Varying a minibinder against heat shock protein 15

The target is bacterial heat shock protein 15: MSDTVRLDKWLWAARFFKTRQLAKKAIEGGKIHYNGGRSKTSKIVEQGALIRVPQGWDILEVEVLAVSDQRRGAPEARKLYEETPESRERREREAEARRLTNEVMQHPLKRPDKKQRRDIQRFQRHQGDE

The starting binder has 92 residues: PLDPLTPAEQEEFERFAAKLKIILEITIEKIQRQIDLDLIPEARADAEEYAGIFKSLAERAEISNYRRVAEEAYDELEKQANKRFRAWRESQ

Predicted complex (target, then binder):
């Protein structure tokens, strides 16, 4: 009992949400998965559980390293969990896709511009026609 | 028929096409994961965003090779996204 912690409180303690109420809303909205499935705010967190949690535009999957109901500073909060290698790889692949998207959007898709072509044609016509 | 390209232009085009392929593959993977997590509005928004990107590339391209691969990416994304959304609807 001394180590039992509800999912909503654990998410708050781990600093995934600024308030416990926000954590509750995310769970109720289906944004949090516990060991592969949707869960209730009252779910008791277990060491070794896999939790999928939104963080900004990303979705992280983390393993619970420690069960705690204490919200401390960020360095201590990071000790409560560890992102899975698979989750890190996915985030890195998605970041790569964003970088590549920027590159292709800026890529030249045209031949030399029409002004430059007209200048060349005018120069050639002038030499031939005089 | 496709516009002729110099060897250097061909290499540049092939790098561009490879980038589109990677973007497409990663986007489809993300959409499927979002569907698996019941994040349907998010999956649709990503599909629409990237379809718009590929369509914009195709519309802006004056060189036929670039237009063709952008059109192919658009078509493939639409095909793969619609297939997955249909499967999701039928599983409800």
């Amino acid at each position: 009992m001394s180590d039992t912690v509800r999912l909503d409180k654990w998410l708050w303690a781990a600093r995934f949400f600024k308030t416990r109420q926000l954590a509750k809303k995310a769970i109720e909205g289906g944004k949090i998965h516990y060991n592969g499935g949707r869960s209730k705010t009252s779910k008791i967190v277990e060491q070794g559980a896999l939790i999928r949690v939104p963080q900004g535009w990303d979705i992280l999957e983390v393993e619970v390293l420690a069960v705690s109901d204490q919200r401390r500073g960020a360095p201590e909060a990071r000790k409560l969990y560890e992102e899975t290698p698979e989750s890190r790889e996915r985030r890195e692949r998605e970041a790569e896709a964003r970088r590549l998207t920027n590159e292709v959007m800026q890529h030249p898709l045209k031949r030399p511009d029409k002004k430059q072509r007209r200048d060349i044609q005018r120069f050639q016509r002038h030499q031939g026609d005089e | 028929p496709l516009d002729p390209l110099t060897p250097a232009e061909q290499e540049e085009f092939e790098r561009f096409a490879a980038k589109l392929k990677i973007i497409l593959e990663i986007t489809i993977e993300k959409i499927q994961r979002q569907i698996d997590l019941d994040l349907i509005p998010e999956a649709r928004a990503d599909a629409e965003e990237y379809a718009g990107i590929f369509k914009s590339l195709a519309e802006r391209a004056e060189i036929s090779n670039y237009r063709r691969v952008a059109e192919e990416a658009y078509d493939e994304l639409e095909k793969q996204a619609n297939k997955r959304f249909r499967a999701w609807r039928e599983s409800q």

The site runs along a target helix from R90 to M105 and into the loop carrying H107, L109 and R111, with a neighboring patch around target K31, H33, R52 and I59. The binder's first two helices and nearby loops supply most of the contacts. None of these binders has been made or assayed, so all structures and outcomes are computed. Each trial alters the current lead, meaning the best binder so far, and is compared with it.

Problem: What does R33S, in the binder's first helix, do?

Solution: Predicted affinity increases. The arginine forms a salt bridge with target E94 but also lies against target R90, another positive charge. Serine only grazes target I59. Relief of that repulsion may outweigh losing this bridge and one between binder E62 and target K110. R33S is carried forward.

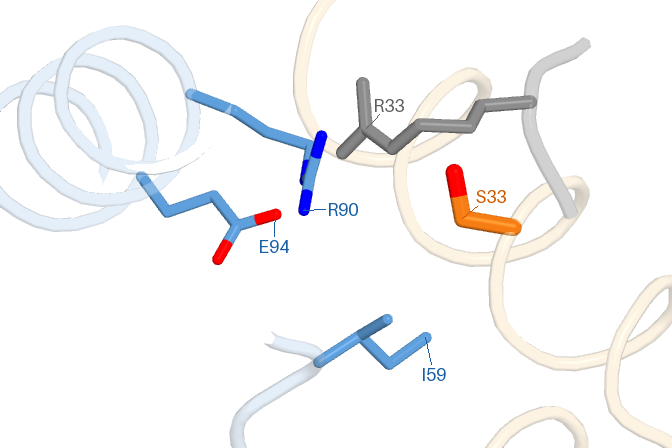
R33S, with the old side chain gray, the new one orange, and target I59, R90 and E94 blue. Only one of the repeated predictions is pictured each time, with dashes for its possible hydrogen bonds; the description keeps to bonds found in a majority of the models.

Problem: How does the binder fare with I23Y in the first helix and L57F in the second?

Solution: Predicted affinity decreases sharply. In the current lead, I23 rests on target L100, T101 and V104, and L57 on target V104 and M105. The aromatic rings may be too bulky, but the variant has no reliable pose to inspect, and neither substitution can be singled out.

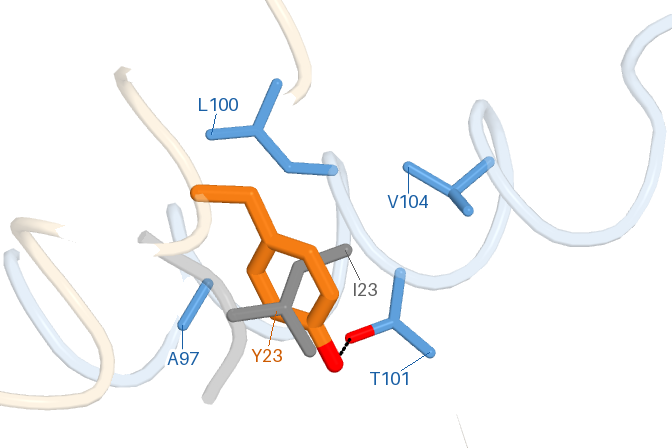
I23Y beside target A97, L100, T101 and V104.

Problem: What follows from D46L and L57M, both in the second helix?

Solution: The pair increases predicted affinity and joins the current lead. Position 46 has no lasting target contact either way. Flexible methionine keeps leucine's contacts with target V104 and M105 and also reaches L109. Binder K30 gains a salt bridge to target E94, and binder Y50 a hydrogen bond to target T101, while binder I53 and R60 lose contacts with target T101 and M105, respectively. Either substitution could be responsible.

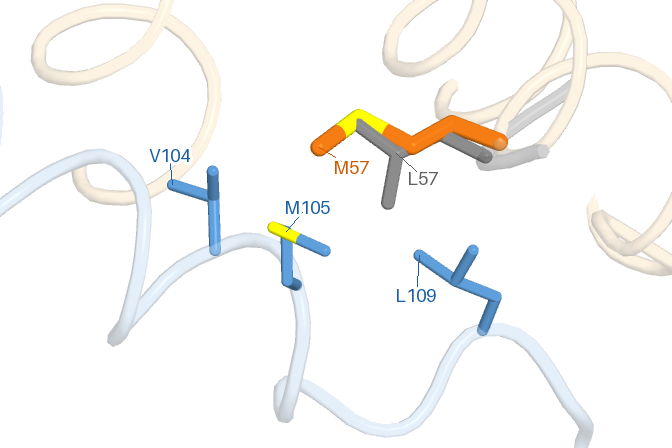
L57M with target V104, M105 and L109.

Problem: What about T6V in the opening loop with L37D in the first helix?

Solution: There is a large decrease in predicted affinity. Position 6 stays clear of the target, whereas L37 nestles among target K31, H33, R52 and I59. Aspartate retains only R52, forming a salt bridge, and nearby hydrogen bonds to target K31, H33 and W57 disappear. A charge pair probably cannot replace that nonpolar packing, although T6V is not tested separately.

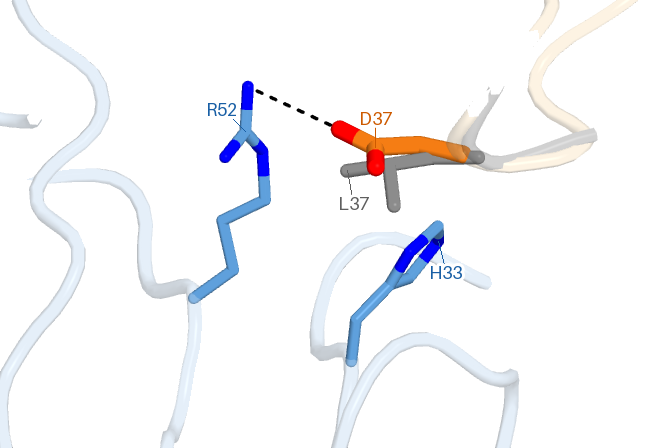
L37D near target H33 and R52, with the old binder laid onto the new pose.

Problem: Does reversing a charge in the second helix with E49R matter?

Solution: Predicted affinity holds steady, so the current lead stays. The salt bridge from E49 to target R98 goes, and arginine finds no regular partner. New links from binder E9 to target R111 and binder I63 to target L109 may compensate.

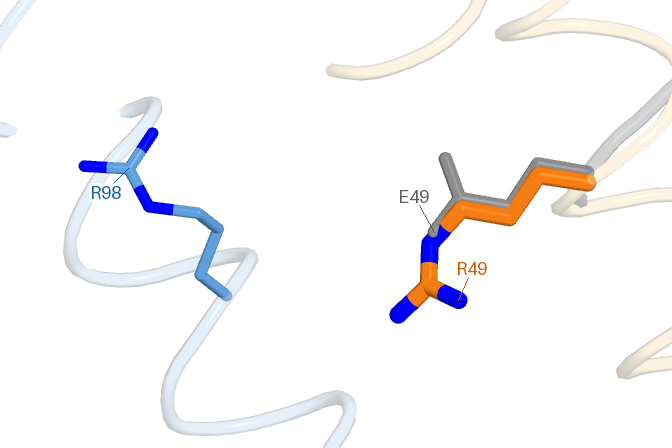
E49R beside target R98.

Problem: What is the effect of I22L in the first helix?

Solution: Predicted affinity is essentially unchanged. Both isomers lie against target L100, which seems indifferent to where the side chain branches.

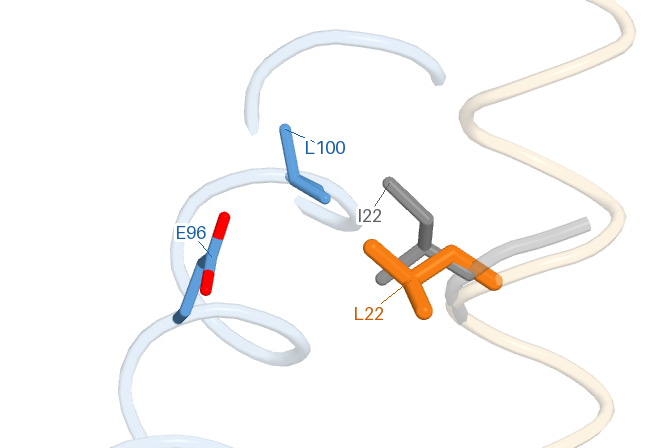
I22L with target E96 and L100.

Problem: What happens when I23L and L37D come together in the first helix?

Solution: Predicted affinity decreases steeply, and no dependable pose emerges. The pair alters both the residue facing target L100, T101 and V104 and the one facing target K31, H33, R52 and I59. L37D is a plausible cause, given its earlier trial, but I23L may contribute.

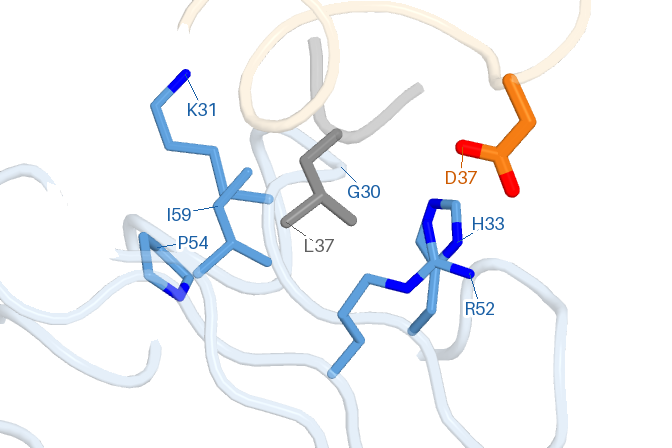
L37D near target K31, H33, R52 and I59, with the variant laid onto the earlier design's pose.

Problem: How does L2E, at the start of the binder chain, compare?

Solution: It leaves predicted affinity about level. Leucine merely brushes target R111 and glutamate has no persistent contact. A salt bridge appears between binder E9 and target R111 without evident benefit.

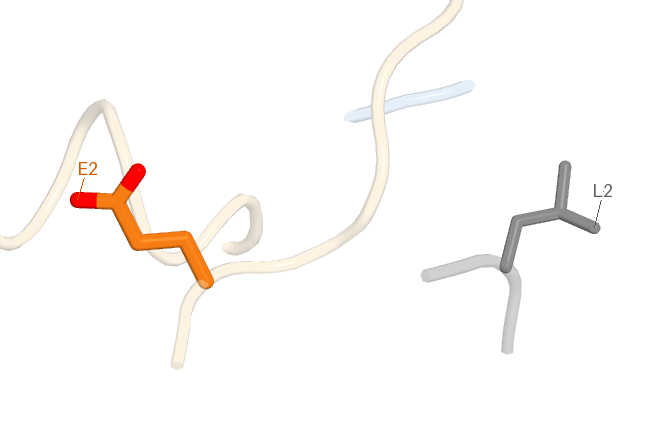
L2E, with no target residue close enough to draw.

Problem: What does M57I do in the second helix?

Solution: Predicted affinity hardly moves, and methionine stays. Isoleucine keeps target V104 and L109 but loses M105, whose backbone gains a hydrogen bond from binder R60. More than one aliphatic side chain appears to suit this nonpolar surface.

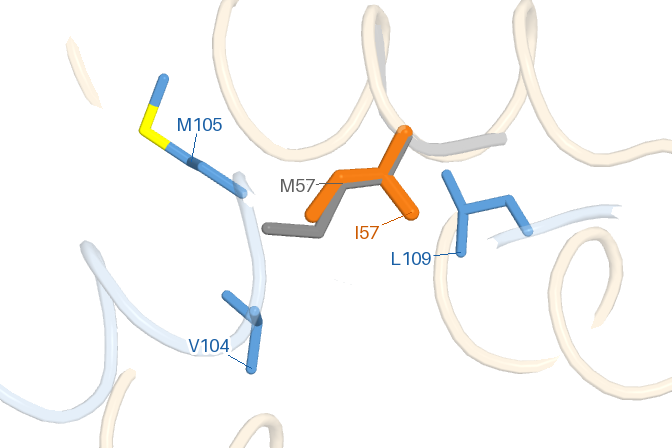
M57I against target V104, M105 and L109.

Problem: What comes of T6S in the opening loop plus E29R in the first helix?

Solution: Predicted affinity stays much the same. Position 6 again has no steady partner. At position 29, a salt bridge with target R93 gives way to neighboring positive charges, so the contacts do not explain the lack of a penalty.

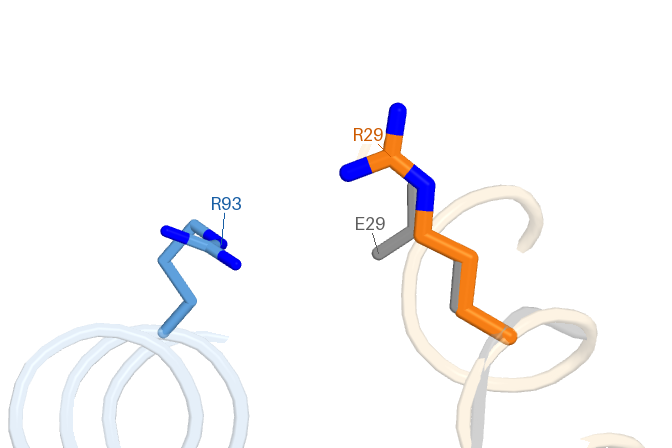
E29R beside target R93.

Problem: How does the first helix respond to I23N?

Solution: Predicted affinity decreases greatly. Isoleucine packs against target L100, T101 and V104, whereas asparagine hydrogen bonds to target T101 and the A97 backbone. Binder K19 also loses target V104, and binder M57 loses target L109. The new bonds probably cannot repay the lost packing and the cost of taking an amide out of water.

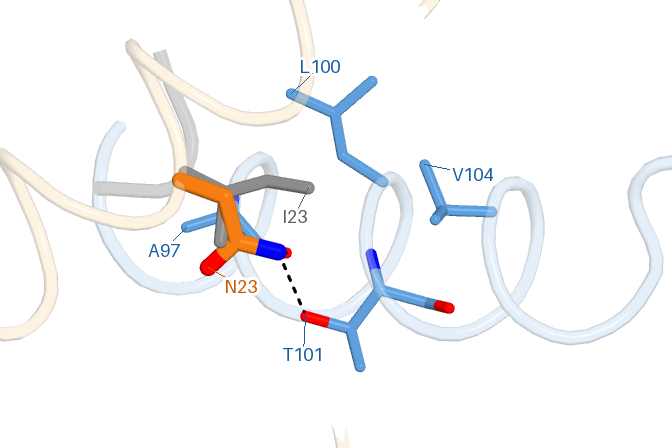
I23N among target A97, L100, T101 and V104.

Problem: What results from K30W, also in the first helix?

Solution: The substitution markedly decreases predicted affinity. Lysine makes a salt bridge with target E94 and a hydrogen bond to the backbone of target W57. Tryptophan lies on target E94 and R98 but makes neither bond, and binder L37 loses touch with target K31. This spot seems to need lysine's charged tip more than a broad ring.

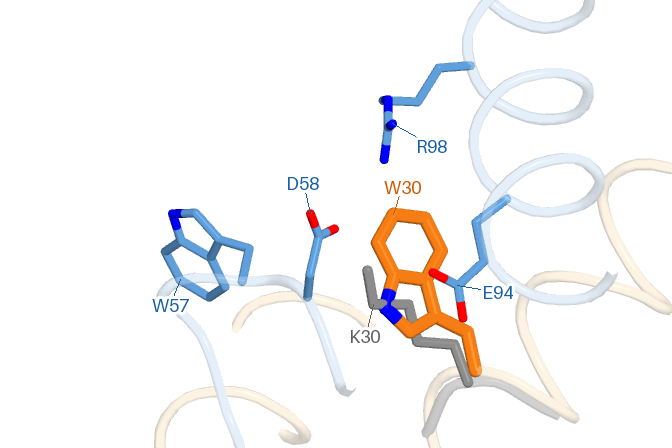
K30W with target W57, D58, E94 and R98.

Problem: What do I26V in the first helix and D38N in the following loop do together?

Solution: Predicted affinity increases, and both enter the current lead. The smaller valine keeps target E94 and A97 while releasing R93. D38 uses its backbone to hydrogen bond with target K31, whereas N38 bonds to the backbone of target G29. A better fit at either place could account for the gain.

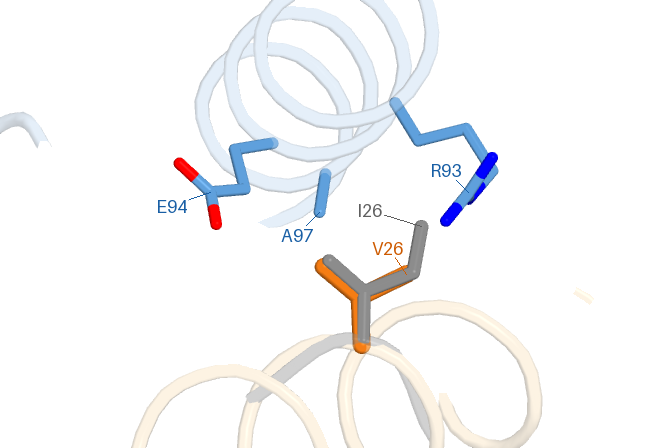
I26V near target R93, E94 and A97.

Problem: How do Q34Y in the first helix and R60Y in the second perform?

Solution: No clear change in predicted affinity follows. Q34 scarcely reaches target I59, while Y34 rests on it and hydrogen bonds to the target W57 backbone. Y60 keeps arginine's contact with target L109 and adds target K110, which binder I63 loses. Extra contacts need not improve a prediction.

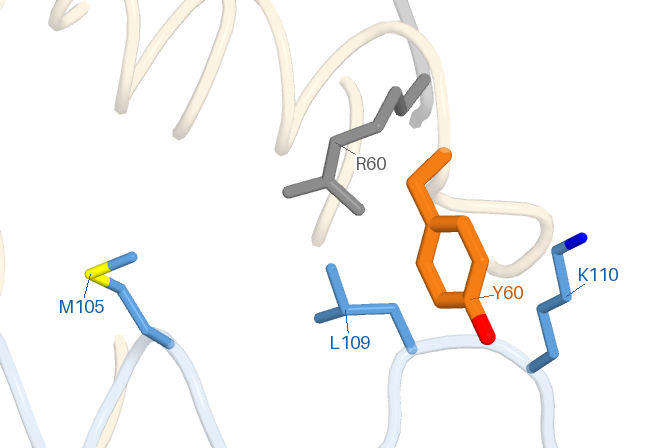
R60Y with target M105, L109 and K110.

Problem: What if the first helix takes E12D and S33E?

Solution: Predicted affinity remains similar. Shortening E12 loosens its contact with target H107. Where serine only skims the target, E33 forms a salt bridge with target R90 but sits near the negative target E94. Attraction and repulsion may cancel.

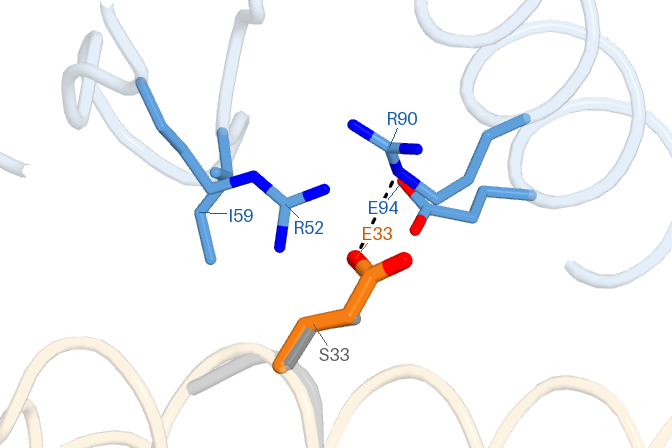
S33E near target R52, I59, R90 and E94.

Problem: What is the outcome of M57L in the second helix with D75Y in the third?

Solution: Predicted affinity is about equal to the current lead's. Leucine keeps target V104 and loses M105, while position 75 has no consistent contact either way. This hints that the earlier gain from D46L and L57M does not rest on methionine alone.

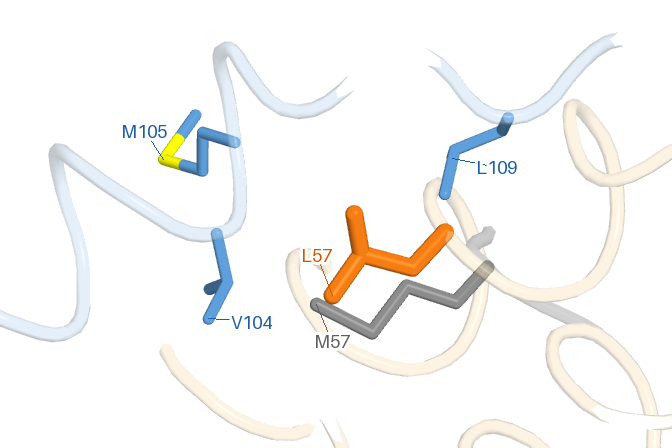
M57L beside target V104, M105 and L109.

Problem: Does R60Q, in the second helix, make a difference?

Solution: Predicted affinity shows little response. Arginine leans on target L109, and the shorter glutamine only grazes target L109 and K110, suggesting that this packing is dispensable.

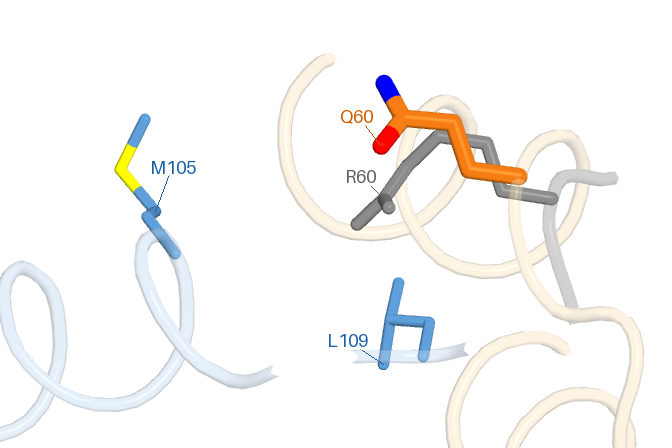
R60Q with target M105 and L109.

Problem: What does I23L do by itself in the first helix?

Solution: Predicted affinity decreases. Leucine retains target L100, T101 and V104 and even adds A97, so lost partners are not the explanation. Isoleucine's branching may simply fit this surface better.

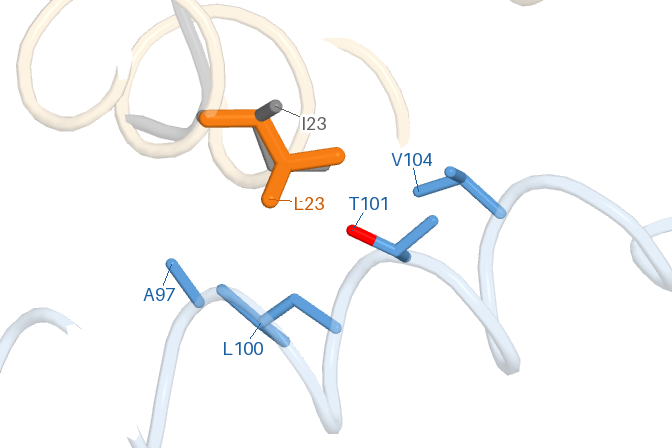
I23L against target A97, L100, T101 and V104.

Problem: How do I22T in the first helix and V69A in the third compare?

Solution: They leave predicted affinity roughly where it is. Threonine preserves isoleucine's contact with target L100, and neither residue at position 69 engages the target steadily.

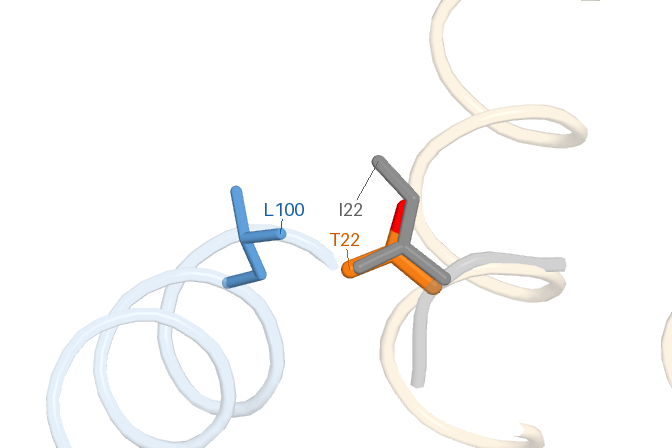
I22T beside target L100.

The best design overall carries I26V, R33S, D38N, D46L and L57M. Its interface is confidently modelled, and its predicted affinity is far above the starting binder's.

Its sequence is: PLDPLTPAEQEEFERFAAKLKIILEVTIEKIQSQIDLNLIPEARALAEEYAGIFKSMAERAEISNYRRVAEEAYDELEKQANKRFRAWRESQ

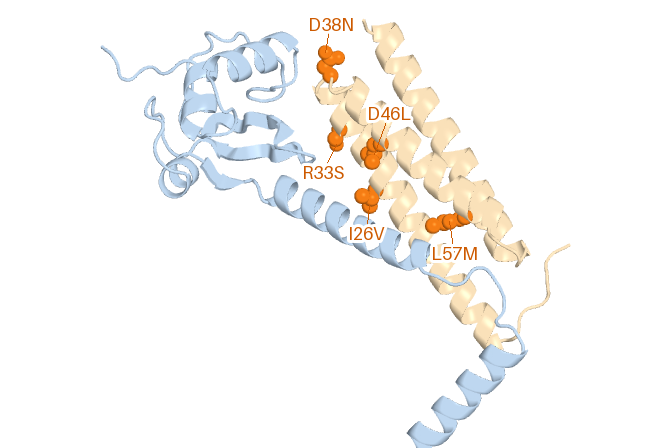
The final complex, with the target pale blue, the binder pale orange, and side chains that differ from the start as orange spheres.

The predictions favor a binder anchored by three residues of its first helix. I23 supplies a branched nonpolar side chain for target L100, T101 and V104, and even leucine serves less well. K30 offers a long, positive side chain to target E94 and the W57 backbone. L37 appears to need nonpolar bulk against target K31, H33, R52 and I59, though that evidence comes from paired substitutions.

Around these anchors, the predictions favor methionine, isoleucine or leucine at binder position 57, facing target V104, and serine over arginine at binder position 33, near target R90. Binder V26 with N38, and L46 with M57, are supported only as pairs, while positions 22 and 60 tolerate variety. The changes to avoid, by these predictions, are a polar amide at 23, tryptophan at 30, probably aspartate at 37, and aromatic rings at 23 and 57 together.